Scientist: The target is an HD domain-containing protein from Burkholderiales: MKLLDAYKLAATLHAGQVDKGGRPYIEHLSRVFIRVLEQGGERDQQIAALLHDAIEDGHTTEDSLLELGVPRTAVELIAVLTRREGQSYSDYIRGVLARDRAALVKRCDLADNLDEERLNVLAPQVSQRLKAKYGGALSILDGLVQDAA

The starting minibinder is: DDDRRRERAPRKIARTLLQFVRNVIGEDDESVDFLAILILIARARFIKYRRRLRKSGGPEEEIRAFDRTQRAVDRIFDYVEDLRRERRRRRRR

Predicted starting complex, target first:
Amino acid sequence: MKLLDAYKLAATLHAGQVDKGGRPYIEHLSRVFIRVLEQGGERDQQIAALLHDAIEDGHTTEDSLLELGVPRTAVELIAVLTRREGQSYSDYIRGVLARDRAALVKRCDLADNLDEERLNVLAPQVSQRLKAKYGGALSILDGLVQDAA
Amino acid sequence: DDDRRRERAPRKIARTLLQFVRNVIGEDDESVDFLAILILIARARFIKYRRRLRKSGGPEEEIRAFDRTQRAVDRIFDYVEDLRRERRRRRRR
Repeated sequence: MKLLDAYKLAATLHAGQVDKGGRPYIEHLSRVFIRVLEQGGERDQQIAALLHDAIEDGHTTEDSLLELGVPRTAVELIAVLTRREGQSYSDYIRGVLARDRAALVKRCDLADNLDEERLNVLAPQVSQRLKAKYGGALSILDGLVQDAA
Repeated sequence: DDDRRRERAPRKIARTLLQFVRNVIGEDDESVDFLAILILIARARFIKYRRRLRKSGGPEEEIRAFDRTQRAVDRIFDYVEDLRRERRRRRRR
């Protein structure tokens, strides 16, 4: 699958979806993709950046992504990046941390979610909750290397 | 090392965008529209990198290199916008 095909697929699967600020969801996915490029992410990490919410938001499945030609290594990353039913957010983030290649993508996702321009258009109480949630998650991803020492 | 990655990131982004443009020739109107969105987002990120370099007192040659890369991205954007306008004219038949 070419990278442009993955971008088109992400745009199609999320068509009509908006973020909490009312912007088209493809804009979030595009910013995460650019951040993964900036961090030297490999092709499967770039594809995972574009599709990381496609399963969680109920637009597709792992098997459907494989059938559409998404590389198996990218589908595996997307699966790790998908919070499972009943999984606590903290356990989800720790599971992502255990897989460095998925953690790179998740750090880029959290960085976009913590973008002040995105947060400033939300109600202050909502913005504060999201800052705490996403900031906490990013601290776990960045800090657990020290704890493992 | 992180500074080296950040200095090279705009060139990597511009190269990726150029590859997308080459692959979109002959594609549908939606592909051109999605590429335009991606280019705008990349430009915004590149502007932030340049601003940070200037604040840190980066060497004049590094600032000029960012400016050359920014102009290349602007030319890519202009080309994609011309493609979008041309496709709209064809649909008016």

All structures and binding effects here are computed predictions, not measurements.

Would the binder's F20→T variant be preferred over the starting design for engaging the target?

Colleague: No, the starting design is predicted to bind better and remains our baseline. Its F20, on helix 2, rests against target L3, L4 and F33. With threonine, no reliable binding arrangement emerges, perhaps because a small polar residue cannot cover that hydrophobic patch.

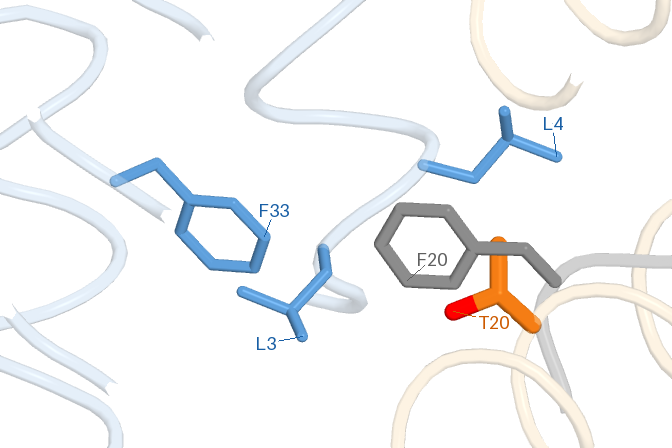
F20→T beside target L3, L4 and F33, with the old side chain gray, the new one orange and target residues blue. The close-ups each come from a single predicted structure, whose polar contacts are dashed; the discussion ignores those that don't recur across predictions.

Scientist: Will the target be bound less tightly after F34→G + I41→V?

Colleague: Yes, less tightly, by prediction. On binder helix 3, F34 touches target Y7 and A11, while I41 meets target E27, S30 and R31. Both substitutions remove hydrophobic surface, and the variant cannot be placed confidently, so their separate effects are unclear.

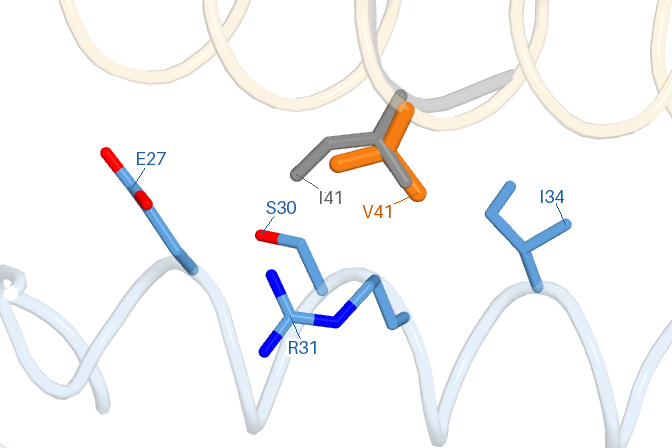
I41→V near target E27, S30, R31 and I34.

Scientist: What is your best estimate: does S31→V strengthen, weaken or preserve binding?

Colleague: It greatly strengthens predicted binding, and V31 joins the baseline. Both side chains reach from helix 3 to target K8, but valine may better suit the lysine's hydrocarbon stem. Binder K12 also gains a hydrogen bond to the backbone of target G41, although binder E27 approaches the like-charged target D5.

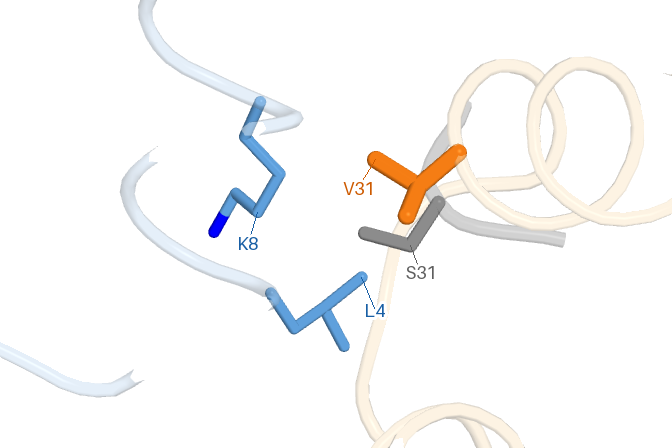
S31→V beside target L4 and K8.

Scientist: Would F20→A + E30→P be preferred over this baseline?

Colleague: No, the baseline is expected to bind far better. Alanine removes the ring touching target L3, L4, Y7 and F33, and the binder's placement becomes uncertain. Binder E30 has no steady target contact, but proline could disturb helix 3, so either substitution may contribute.

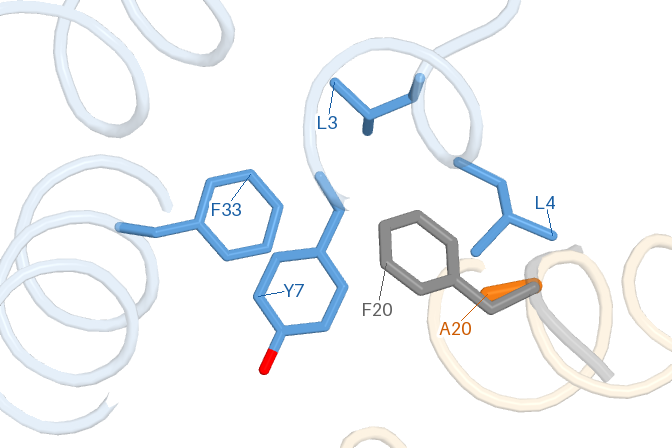
F20→A laid onto the earlier design's pose, with target L3, L4, Y7 and F33.

Scientist: Will binding be less tight after A9→N?

Colleague: Yes, much less tight in the prediction. A9, on binder helix 2, sits against target E38. Asparagine hydrogen-bonds to that residue's backbone, and binder I41 and R45 gain packing, but binder F20 loses target Y7. The larger side chain may shift how the binder sits.

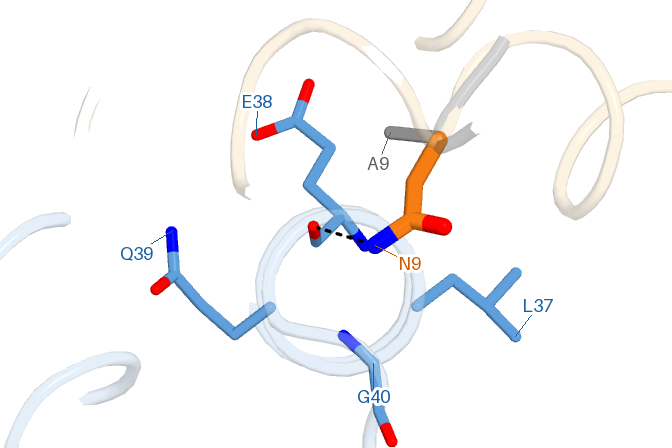
A9→N near target L37, E38, Q39 and G40.

Scientist: Does R45→A strengthen, weaken or preserve binding?

Colleague: It weakens it sharply, by this estimate, leaving no dependable model of the complex. R45, on binder helix 3, touches target I34 and forms a salt bridge with target E38. Those interactions apparently outweigh any repulsion from nearby target R35.

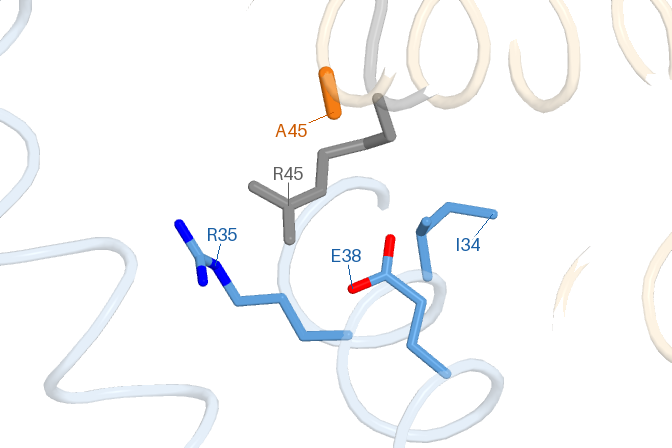
R45→A with target I34, R35 and E38.

Scientist: Would the A9→H + T16→F variant engage the target better?

Colleague: No, predictions strongly favor the baseline. On binder helix 2, A9 meets target E38 and T16 lies against target F33 and L37. Rings may crowd these spots, but the variant has no trustworthy placement to show whether either does.

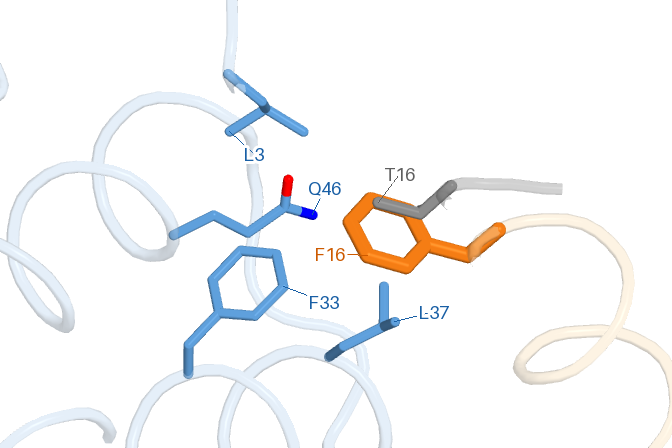
T16→F near target L3, F33, L37 and Q46.

Scientist: Will the target be held less tightly after R6→L + A9→N?

Colleague: Yes, far less tightly, as modelled. R6, on binder helix 1, has no steady partner, and leucine only grazes target E38. Asparagine trades alanine's packing for glancing contact with target L37, E38 and G40. Since A9→N also fares badly alone, it may suffice to explain this.

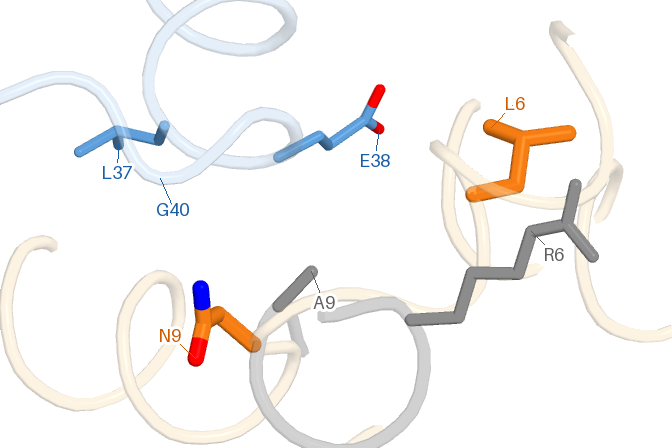
A9→N + R6→L beside target L37, E38 and G40.

Scientist: What is your estimate for F34→G alone?

Colleague: Much weaker predicted binding. The backbone hydrogen bond with target Y7 survives, but the ring's packing against target Y7 and A11 disappears. Binder K12 also loses target G41, and binder R45 loses target I34. The ring seems important, and glycine may loosen the helix too.

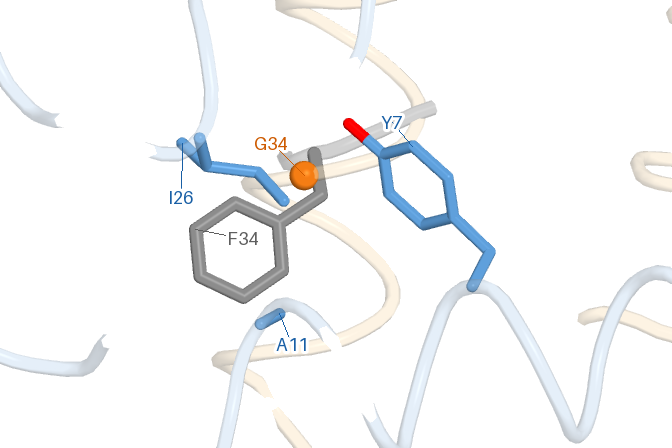
F34→G with target Y7, A11 and I26.

Scientist: Would E27→T + L35→M be preferred over the baseline?

Colleague: No, the baseline's computed binding is far better. The binder's loop residue E27 forms a salt bridge with target K8, while its L35, on helix 3, brushes target Y7. Neither replacement keeps steady contact. The lost charge pair is a plausible cause, though it isn't isolated.

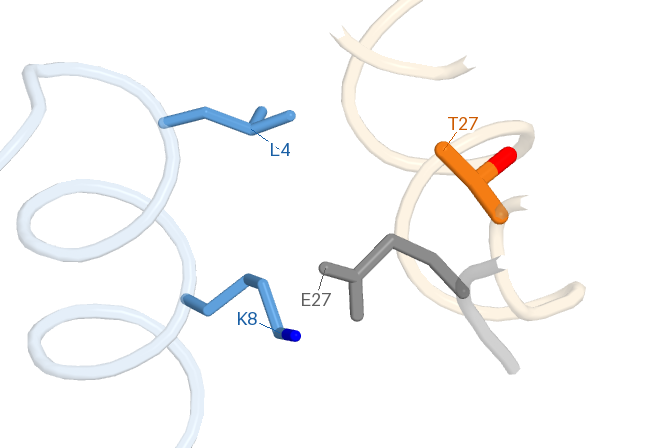
E27→T near target L4 and K8.

Scientist: Will binding be looser after E27→M + I41→Y?

Colleague: Yes, it is predicted to be looser. Methionine touches target L4 but gives up the salt bridge to target K8. Tyrosine keeps target R31, exchanges target S30 for I34 and hydrogen-bonds to target R35. These gains apparently cannot offset the lost bridge, the added bulk, or both.

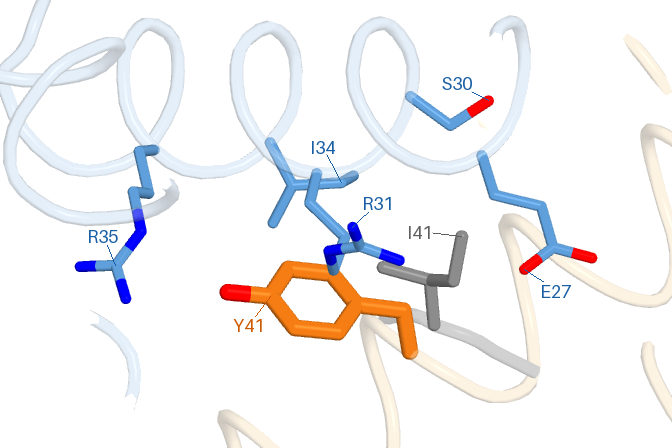
I41→Y among target E27, S30, R31, I34 and R35.

Scientist: Does F20→D strengthen, weaken or preserve binding?

Colleague: It weakens it greatly, by this estimate, and no convincing bound arrangement remains. Aspartate would put a charge where the ring meets target L3, L4, Y7 and F33, probably a poor match for that oily surface.

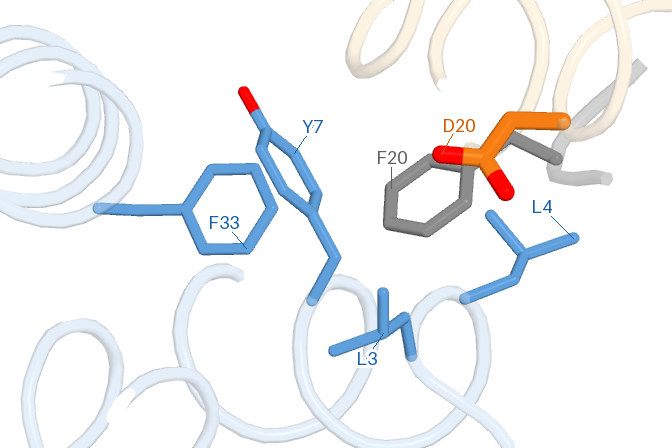
F20→D beside target L3, L4, Y7 and F33.

Scientist: Would I41→A be preferred over the baseline?

Colleague: Yes, it is predicted to bind better and is carried forward. Alanine still touches target S30 and R31, while binder I37 gains target E27 and binder A42 gains target I34. A smaller residue may let helix 3 settle closer. Like charges shift too: binder E27 leaves target D5, while binder K48 nears target R35.

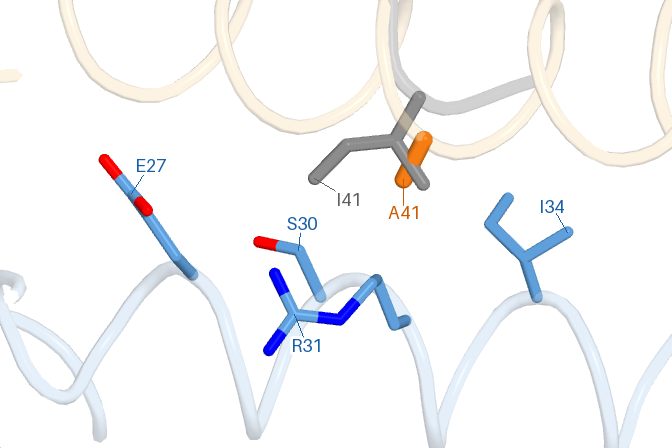
I41→A with target E27, S30, R31 and I34.

Scientist: Will the target be bound less tightly after A9→K?

Colleague: Yes, less tightly, according to the prediction. Lysine touches target E38 without forming a salt bridge. Meanwhile, binder R52 loses its bridge to that glutamate and binder K12 loses its hydrogen bond to target G41, suggesting the longer side chain disturbs its surroundings.

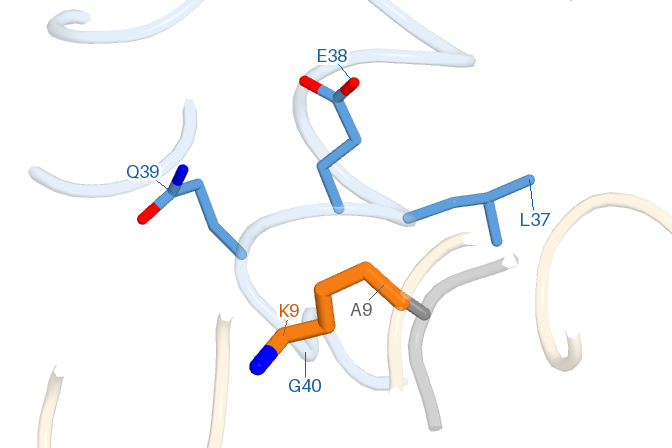
A9→K near target L37, E38, Q39 and G40.

Scientist: Do you expect R5→Y + F34→W to strengthen, weaken or preserve binding?

Colleague: It strengthens predicted binding, so both substitutions stay. Tryptophan retains the backbone hydrogen bond with target Y7 and the packing against target Y7 and A11. It also reaches target K8, where binder E27 loses packing but keeps its salt bridge, and binder I37 takes over contact with target I26. On helix 1, binder R5 only skims target E38 and Q39, and tyrosine has no steady contact. Tryptophan seems the likelier contributor, but no variant separates the two.

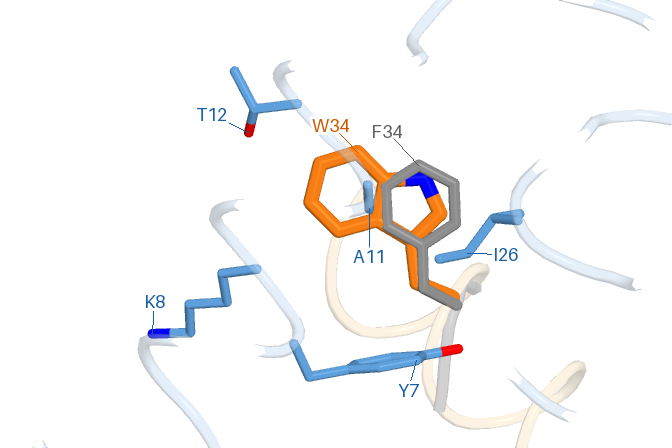
F34→W among target Y7, K8, A11, T12 and I26.

Scientist: Which design comes out best overall?

Colleague: The one carrying R5→Y + S31→V + F34→W + I41→A, with a confidently modelled interface and far better predicted binding than the start: DDDRYRERAPRKIARTLLQFVRNVIGEDDEVVDWLAILILAARARFIKYRRRLRKSGGPEEEIRAFDRTQRAVDRIFDYVEDLRRERRRRRRR

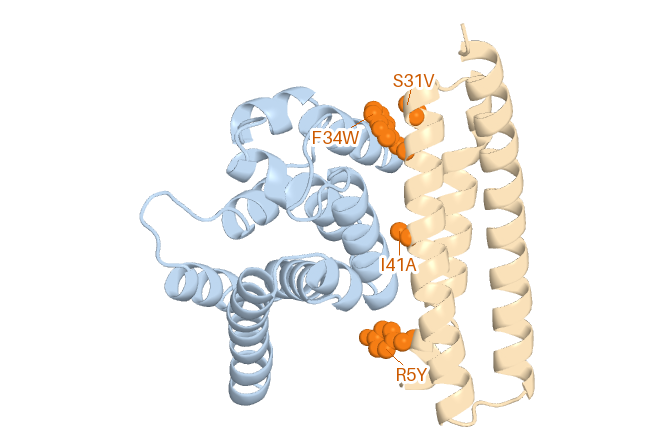
The final complex, with the target pale blue, the binder pale orange and side chains that differ from the start as orange spheres.

Scientist: What does this target want from a binder?

Colleague: The predictions favor aromatic anchors: binder F20 against target L3, L4, Y7 and F33, and a large ring at binder position 34 against target Y7 and A11. They prefer valine to serine at binder position 31, beside target K8, and small alanines at binder positions 9 and 41. Binder I13 and L38 add hydrophobic packing around target I34, though neither is varied.

They also favor keeping binder R45 paired with target E38 and, less certainly, binder E27 with target K8. On the binder, they argue against small or polar residues at 20, glycine at 34 and larger residues at 9, even when these offer a new hydrogen bond or a complementary charge.